# Fitting a minibinder to a Tsi6 family immunity protein

How does a small helical protein hold on to a surface where aromatic rings sit among charges of both signs? Covering nonpolar atoms is usually favorable, but any polar group cut off from water needs a new partner. That was the problem posed by this largely helical site on a Tsi6 family immunity protein from Gammaproteobacteria.

The target sequence: MEVMTQENVKIDICNQAIETLKLNRSVLQPQLFDSIEKQLEWLISYFEGTSNERSKLFELTFGHYAAREIDPRERDLVDALNKAFYVAVQTRRGLKLELSELGIDS

The starting minibinder, 91 residues long: SEEFERYERKFEAYYKGGGKFSEEKVKDLKEIVKEYDERLGKALKLVPDDKEILKKAKEARKFVKKLVKKGYYDEAVDVYFLILFKIKRRL

Backbone model:
Amino acid sequence: MEVMTQENVKIDICNQAIETLKLNRSVLQPQLFDSIEKQLEWLISYFEGTSNERSKLFELTFGHYAAREIDPRERDLVDALNKAFYVAVQTRRGLKLELSELGIDS
Amino acid sequence: SEEFERYERKFEAYYKGGGKFSEEKVKDLKEIVKEYDERLGKALKLVPDDKEILKKAKEARKFVKKLVKKGYYDEAVDVYFLILFKIKRRL
């Protein structure tokens, strides 16, 4: 049995979020889509180690867009973005992920 | 409570390290704090018998008031986001 690490979970959640975003491109204004995509791409690069600008974690806003600008009936998209933003928030606060909050039983 | 005191110490260490936002971003964050407070009030009505989450929400609101008074609006938004995220898991 393979044990998922905190860092592997962070990358998986963010990859799922960008996949879900791309599948739902048509439900977003283009400028909103582009902003969210760029933030998630940067966040993935941070966890993969190709970017190391920790201060940029505090500039991420895409989870707030889910609260303000996305129709809450877009449940899969909103949920995916909220999970990725939870990962970002816990990381910038130096806190571990509570895996059960992400729907991960381990 | 003890959980809030740990959060407060971590936030203060970061912000003494020089984190700042533009006036435009601060204005946006204030608006988000207000919106999240309204959403928290509605969300709590959906979990009226969950004493643990009600206690955590009360503590979160107290902490947000302290953060707003200090001008730490991005932390305030994060605190509200986290409690709302936790409540959603129980709906």
């Amino acid at each position: 049995m393979e044990v998922m690490t905190q860092e592997n979970v962070k990358i998986d959640i963010c990859n799922q979020a960008i996949e879900t975003l791309k599948l739902n491109r048509s439900v977003l204004q283009p400028q909103l889509f582009d902003s969210i995509e760029k933030q998630l791409e940067w966040l993935i690069s941070y966890f993969e180690g190709t970017s190391n600008e920790r201060s940029k974690l505090f500039e991420l806003t895409f989870g707030h867009y889910a609260a303000r600008e996305i129709d809450p009936r877009e449940r899969d998209l909103v949920d995916a973005l909220n999970k990725a933003f939870y990962v970002a928030v816990q990381t910038r606060r130096g806190l571990k992920l509570e895996l059960s909050e992400l729907g991960i039983d381990s | 409570s003890e959980e809030f005191e740990r959060y407060e110490r971590k936030f203060e260490a970061y912000y003494k390290g020089g984190g700042k936002f533009s006036e435009e971003k601060v204005k946006d964050l204030k608006e988000i704090v207000k919106e999240y407070d309204e959403r928290l009030g509605k969300a709590l009505k959906l979990v009226p018998d969950d004493k643990e989450i009600l206690k955590k929400a009360k503590e979160a609101r107290k902490f947000v008031k302290k953060l707003v008074k200090k001008g730490y609006y991005d932390e305030a938004v994060d605190v509200y986001f986290l409690i709302l995220f936790k409540i959603k898991r129980r709906l």

All structures and outcomes here came from a predictive model, not from measurement, and real binding may differ. Each trial mutated the running best, initially the starting design, and was compared with it. Mutated residues always belong to the binder, and the partners they touch belong to the target.

## 1. Y14V/D78L

We begin with two separate helices. Binder Tyr14, on helix 1, rested against target Phe58, while Asp78, on helix 4, lay against Val89 and formed a salt bridge with Arg92. With Y14V/D78L, the design was far less likely to bind, by the model.

It could no longer be placed reliably on the target. Losing either the ring or the charge could have been responsible.

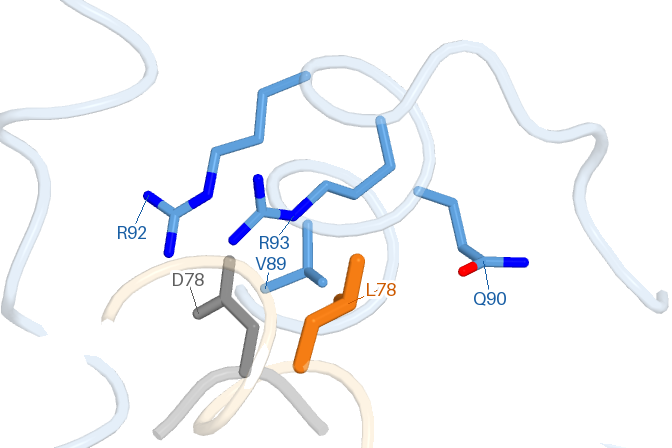
D78L near target Val89, Gln90, Arg92 and Arg93, with the variant laid onto the earlier pose, the old side chain gray, the new one orange and target residues blue. Throughout, dashed lines are the polar contacts of just the one model drawn; a bond that most other predictions lack is treated as absent in the text.

## 2. F85L/R89Q

Farther along helix 4, Phe85 spread across target Asn82, Lys83, Tyr86 and Glu101. Binder Arg89 leaned on Glu101 and hydrogen-bonded to its backbone and that of Ser100. F85L/R89Q was expected to hurt.

Leucine kept Asn82 and Tyr86, and both new side chains reached Leu102, but the backbone hydrogen bonds disappeared. A new salt bridge from binder Lys88 to target Asp79 apparently could not compensate.

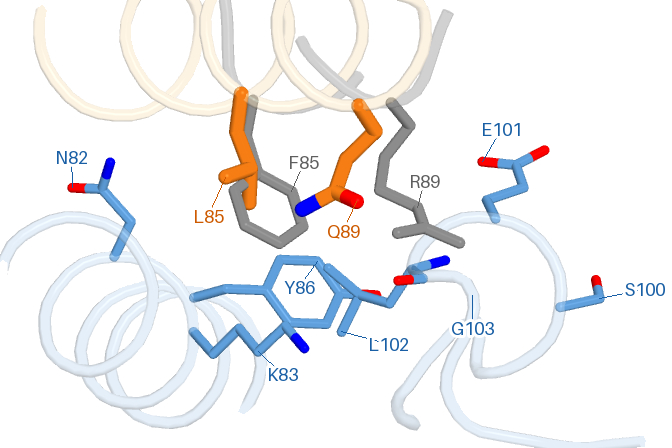
F85L/R89Q among target Asn82, Lys83, Tyr86, Ser100, Glu101 and Leu102.

## 3. I32E/F85L

Now take the same replacement of the Phe85 ring and pair it with I32E on helix 2, where isoleucine had nestled against target His64 and Arg68. The result was expected to be a much weaker binder.

Glu32 hydrogen-bonded to His64, but the binder shifted, Leu85 touched only Tyr86, and packing against Arg68 was lost. The milder result of trial 2 suggested that a charge suited position 32 poorly.

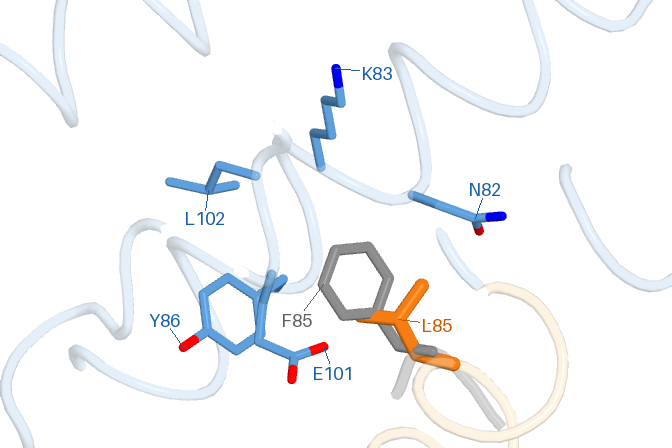
F85L beside target Asn82, Lys83, Tyr86, Glu101 and Leu102.

## 4. D78R/F85W

D78R/F85W reversed the charge facing target Arg92 and enlarged the ring lying against target Tyr86. By the model, binding became far less likely.

No dependable arrangement emerged. Repulsion between the arginines was a plausible cause, though tryptophan may also have crowded its neighbors.

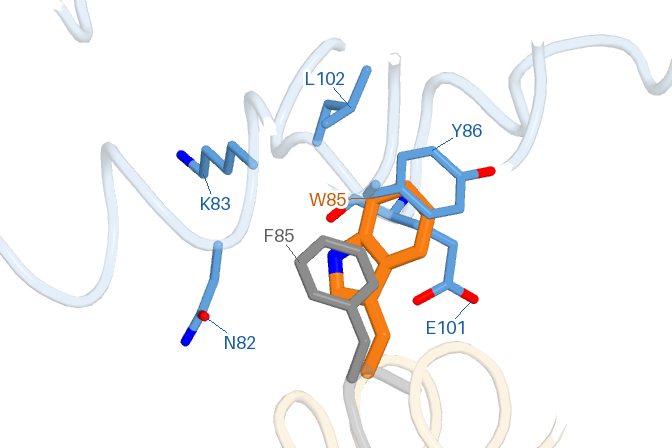
F85W, superimposed on the earlier pose, with target Asn82, Lys83, Tyr86 and Glu101.

## 5. Y14R/F85S

What about exchanging two rings for polar side chains? Tyr14 had touched target Phe58, and Phe85 the patch around target Tyr86. Y14R/F85S was expected to give a weaker binder.

Arg14 still lay against Phe58, and binder Glu75 gained a salt bridge with target Arg93, but Ser85 only grazed Glu101. The patch left uncovered by serine probably contributed to the cost.

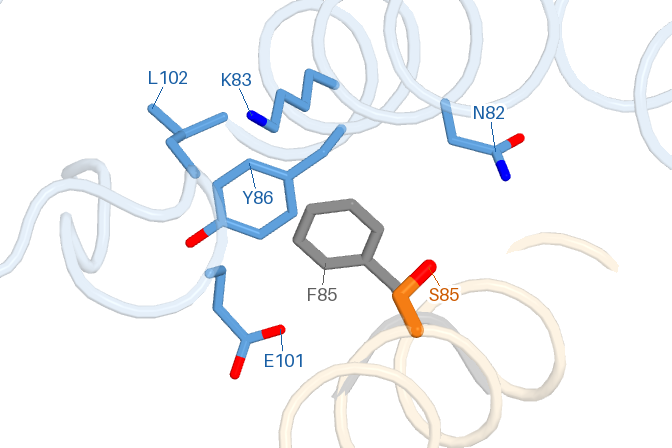
F85S facing target Asn82, Lys83, Tyr86, Glu101 and Leu102.

## 6. D78G

Here a single mutation, D78G, removed the side chain that met target Val89 and Arg92. It was expected to hurt badly.

The model found no convincing placement, and this time one position accounted for it. The aspartate probably anchored helix 4 through its salt bridge, although flexible glycine may also have loosened the helix.

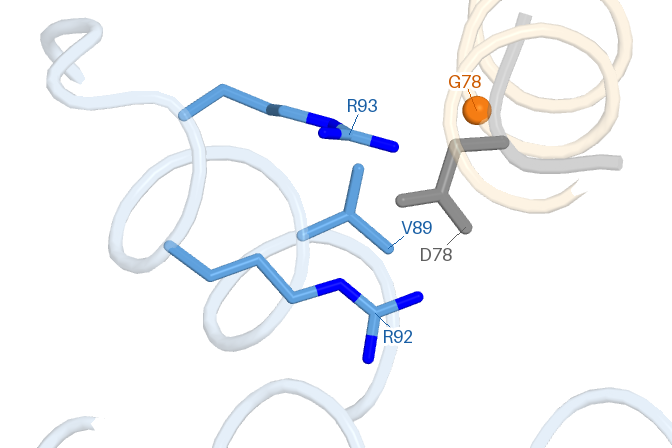
D78G, overlaid on the earlier pose, near target Val89, Arg92 and Arg93.

## 7. D78W/F85M

D78W/F85M put a large ring where aspartate had paired with target Arg92, and a flexible chain where phenylalanine had met target Tyr86. This variant was much less likely to bind, by the model.

Again its position was uncertain. Methionine's share could not be separated, but the pattern suggested that nonpolar bulk was no substitute for the carboxylate of Asp78.

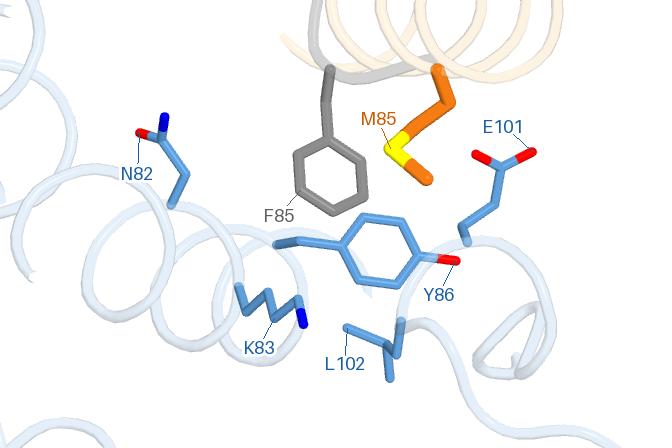
F85M, placed on the earlier pose, with target Asn82, Lys83, Tyr86 and Glu101.

## 8. F85I/K86E

Next to Phe85 and its broad patch of contacts, binder Lys86 formed salt bridges with target Glu98 and Glu101. Changing both, in F85I/K86E, was expected to make a far weaker binder.

Ile85 retained only Asn82, and Glu86 brought negative charge close to Glu101. Reduced packing and an attraction turned into repulsion probably acted together.

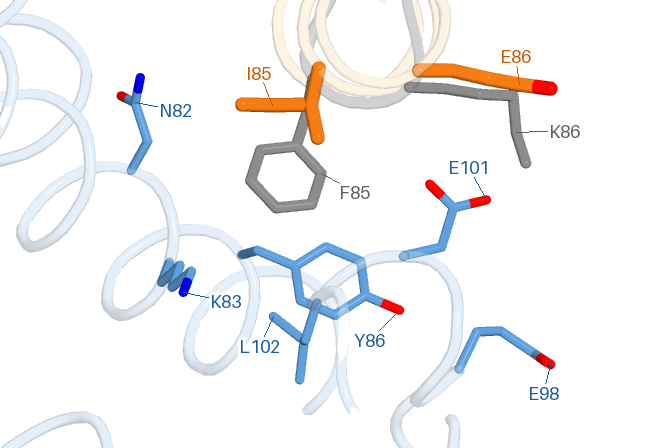
F85I/K86E with target Asn82, Lys83, Tyr86, Glu98 and Glu101.

## 9. D74N

Asp74, early in helix 4, only brushed target Phe58. D74N kept its shape and removed its charge. The mutation was expected to help greatly, and the variant became the running best.

Asn74 itself still hardly reached Phe58. Elsewhere, binder Lys10 settled against Phe58, and binder Tyr14 and Phe21 against target Glu59, although Lys86 lost its bridge to target Glu98. Perhaps a neutral amide was easier to shield from water, letting the neighboring surfaces close up.

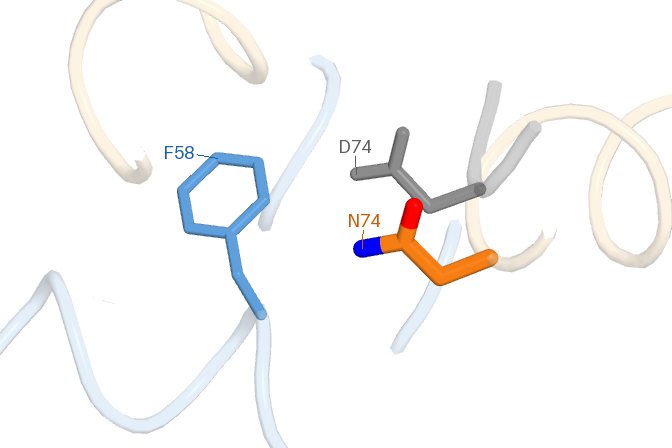
D74N next to target Phe58.

## 10. I32T

With Asn74 carried forward, I32T shortened the side chain lying against target His64 and Arg68 and gave it a hydroxyl. The model made this design less likely to bind.

Thr32 stayed against His64 and hydrogen-bonded to Arg68, but binder Glu31 lost its salt bridge to that arginine, and binder Arg39 its bond to the target's Ala67 backbone. As in trial 3, a new hydrogen bond seemed a poor trade for nonpolar packing.

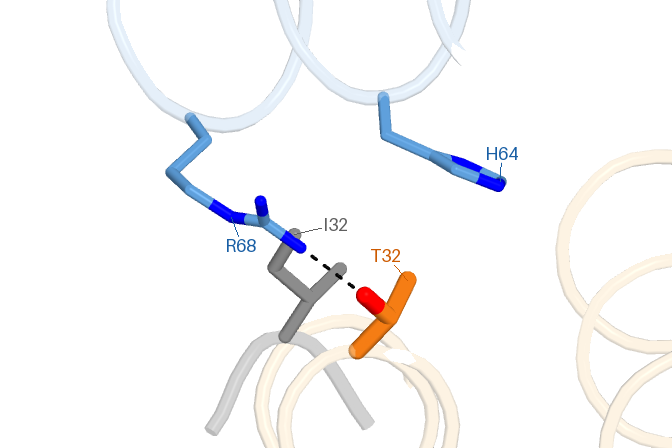
I32T beside target His64 and Arg68.

## 11. E3D/K10N

Turn now to helix 1. Glu3 paired with target Arg93 and touched Leu95, while Lys10 lay along Phe58 and Arg93, close to the positive charge of Arg54. E3D/K10N was expected to hurt.

Asn10 kept Phe58 and hydrogen-bonded to the backbone of Arg92 and Arg93. However, Asp3 made no salt bridge, and binder Tyr14 came away from target Glu59. Those losses may have outweighed any relief from repulsion.

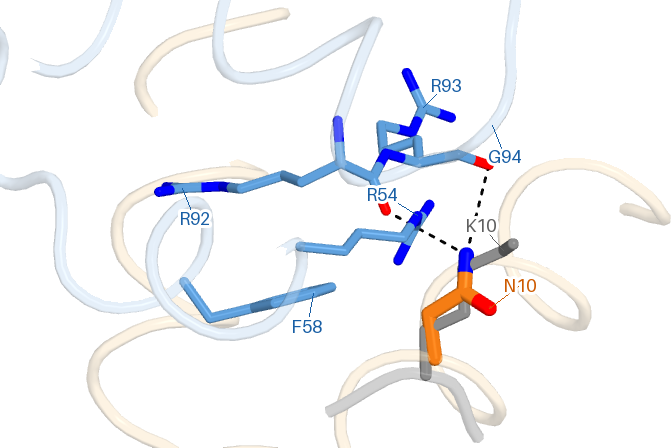
K10N among target Arg54, Phe58, Arg92, Arg93 and Gly94.

## 12. F21K/F81V

Phe21, in a binder loop, touched target Glu59 and Thr61. Phe81, on helix 4, sat against target Asn82, Phe85 and Tyr86. After F21K/F81V, a much weaker binder was expected.

The prediction gave no trustworthy complex to inspect. Valine was probably too small to replace a ring among aromatic partners, but the loop mutation could have mattered too.

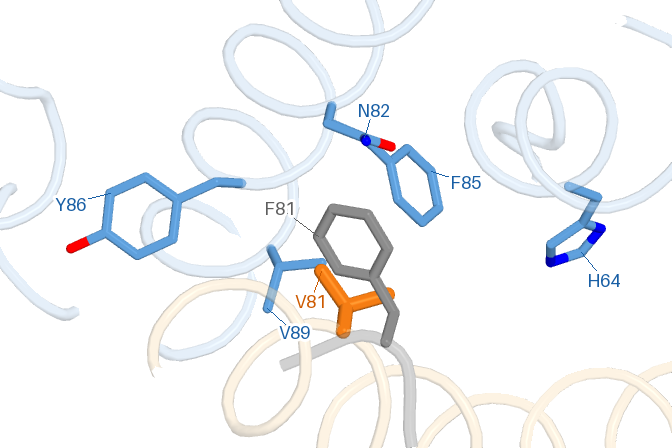
F81V with target His64, Asn82, Phe85, Tyr86 and Val89.

## 13. D28Q/Y36M

On helix 2, Asp28 hydrogen-bonded to target Tyr65 and paired with Arg68, while Tyr36 hydrogen-bonded to His64 and touched Ala67. D28Q/Y36M left the design less likely to bind, by the model.

Gln28 scarcely reached Arg68, and Met36 found no lasting partner. Gains elsewhere, including a hydrogen bond from binder Asn74 to target His64, apparently did not repay what helix 2 had lost.

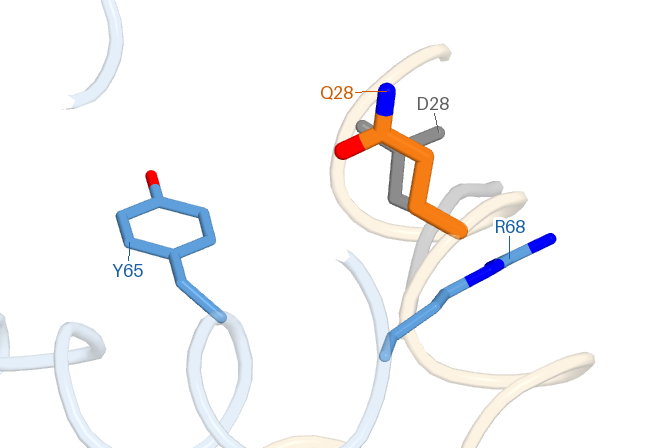
D28Q near target Tyr65 and Arg68.

## 14. Y7A/V79T

Tyr7, on helix 1, leaned on target Arg93, whereas Val79, on helix 4, had no consistent contact with the target. Y7A/V79T was expected to give a stronger binder, and both mutations joined the running best.

Ala7 still touched Arg93, and Thr79 hydrogen-bonded to it. That arginine also gained packing from binder Phe11 and a backbone hydrogen bond with binder Glu75, while losing its bridge to Glu3. Extra room and a new hydroxyl may have seated it better, though neither mutation was tested alone.

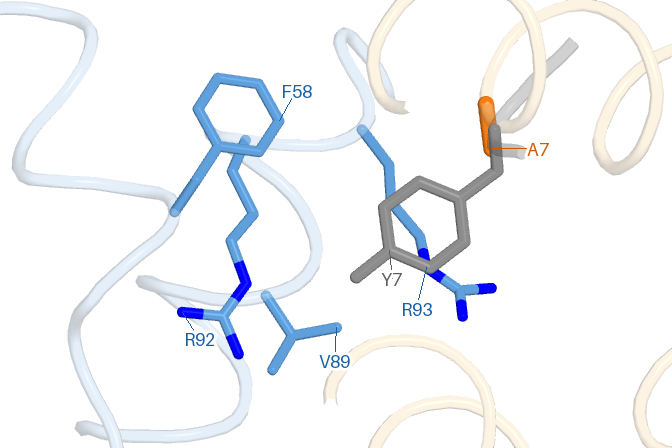
Y7A with target Phe58, Val89, Arg92 and Arg93.

## 15. F4Q/F11G

Two other rings on helix 1 changed in F4Q/F11G. Phe4 had only skimmed target Arg93, while Phe11 lay against both Phe58 and Arg93. The pair was expected to hurt severely.

Gln4 held no stable contact, Gly11 hardly met Phe58, and binder Glu3, Ala7 and Lys10 all lost packing. Although binder Tyr15 now reached Phe58, trading a large ring for glycine may have unseated the start of the helix.

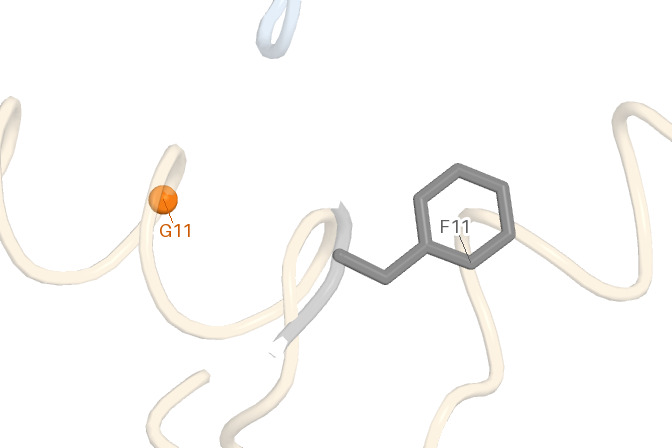
F11G, with the old binder laid onto the new pose and no target residue near enough to draw.

## 16. K25V/V77A

Lys25, on helix 2, rested on target Tyr65, and Val77, on helix 4, on target His64. K25V/V77A made both smaller. By the model, the variant was more likely to bind, and it became the running best.

Val25 only brushed Tyr65, while Ala77 stayed against His64. Binder Phe81 lost contact with that histidine, but Tyr36 regained its packing there, and binder Asp28 and Glu35 engaged target Arg68 through a salt bridge and packing, respectively. One or both mutations may have let helix 2 settle closer.

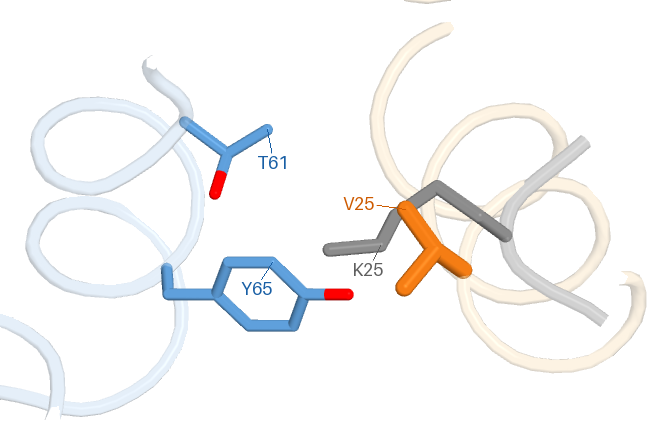
K25V beside target Thr61 and Tyr65.

## 17. N74D

By this point, Asn74 was hydrogen-bonding to the backbone of target Phe58 and Leu60. N74D restored the starting residue, and the reversal was expected to hurt.

Asp74 made only glancing contact with Phe58 and His64, and binder Tyr14 lost its hydrogen bond to target Glu59. An amide can donate hydrogen bonds to backbone carbonyls and a carboxylate cannot, which likely explained the preference here.

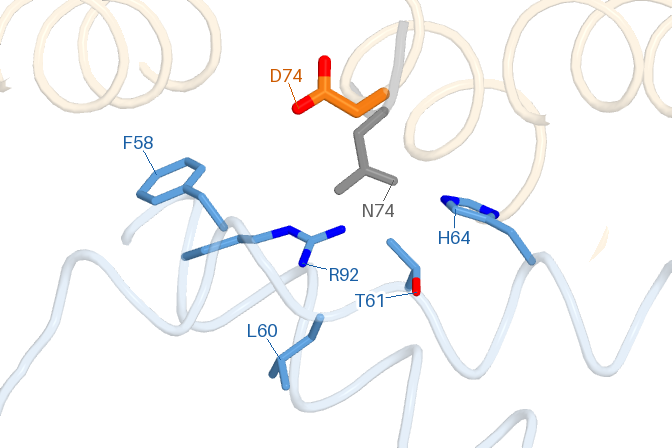
N74D among target Phe58, Leu60, Thr61, His64 and Arg92.

## 18. L29E/T79D

L29E/T79D introduced two acids. Leu29, on helix 2, had been just within reach of target His64, and Thr79 had hydrogen-bonded to Arg93. The design was expected to be a far weaker binder.

Glu29 grazed Tyr65 and Asp79 formed a salt bridge with Arg93, yet binder Glu3 and Ala7 lost their packing on the target. The contacts did not explain so large a drop; possibly the charges disturbed the binder's own fold.

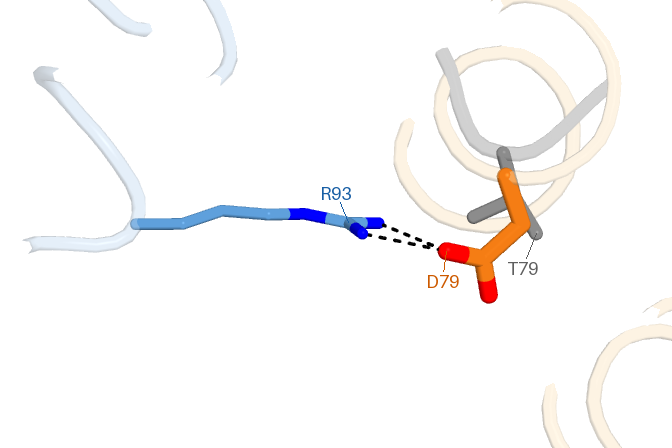
T79D next to target Arg93.

## 19. E31A/N74I

Glu31 lay against target Arg68 in a salt bridge, and Asn74 held the backbone of target Phe58 and Leu60. E31A/N74I made both positions nonpolar. Binding was less likely, by the model.

Both new side chains made only faint contact, and binder Phe11 and Glu75 lost their links to target Arg93, as they also had with N74D. The two effects could not be separated, but being uncharged was probably not all that position 74 required.

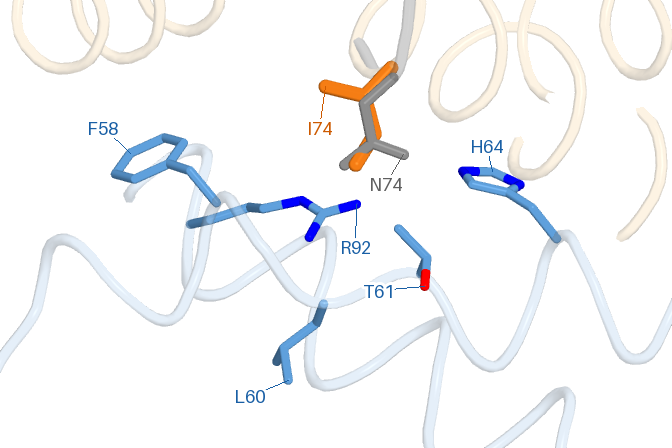
N74I with target Phe58, Leu60, Thr61, His64 and Arg92.

## What this target wants from a binder

The overall best was the design from trial 16, carrying Y7A/K25V/D74N/V77A/V79T. It was expected to be a much stronger binder than the start, and its interface was predicted with confidence.

Its sequence: SEEFERAERKFEAYYKGGGKFSEEVVKDLKEIVKEYDERLGKALKLVPDDKEILKKAKEARKFVKKLVKKGYYNEAADTYFLILFKIKRRL

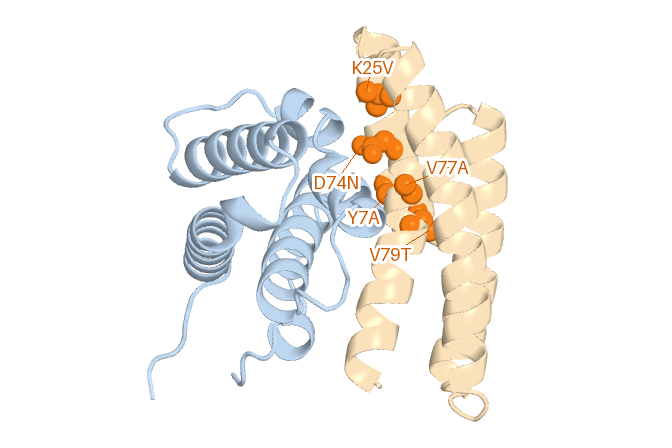
The whole final complex, with the target pale blue, the binder pale orange and side chains that differ from the start as orange spheres.

The predictions favored an interface built around helix 4. The clearest preferences, each supported by a single mutation, were binder Asp78, with its carboxylate facing target Arg92, and binder Asn74, with its amide facing the target backbone at Phe58 and Leu60. Paired mutations also pointed to phenylalanines at binder positions 81 and 85 around target Tyr86, a positive charge at 86 for target Glu98 and Glu101, and an arginine at 89 reaching the nearby backbone.

On helix 2, the model preferred nonpolar Ile32 against target His64 and Arg68, surrounded by the binder's polar Asp28, Glu31 and Tyr36. On helix 1, it favored the rings of Phe11 and Tyr14 against target Phe58. Smaller binder residues had their place too, in the pairs Ala7 with the hydroxyl of Thr79, and Val25 with Ala77.

The predictions argued against replacing Asp78, stripping the rings that covered target Phe58 and Tyr86, or placing acids at binder positions 32, 74 and 86, or at 29 and 79 together. A new hydrogen bond or salt bridge was not enough by itself: the favored designs were those in which neighboring residues also gained contact with the target.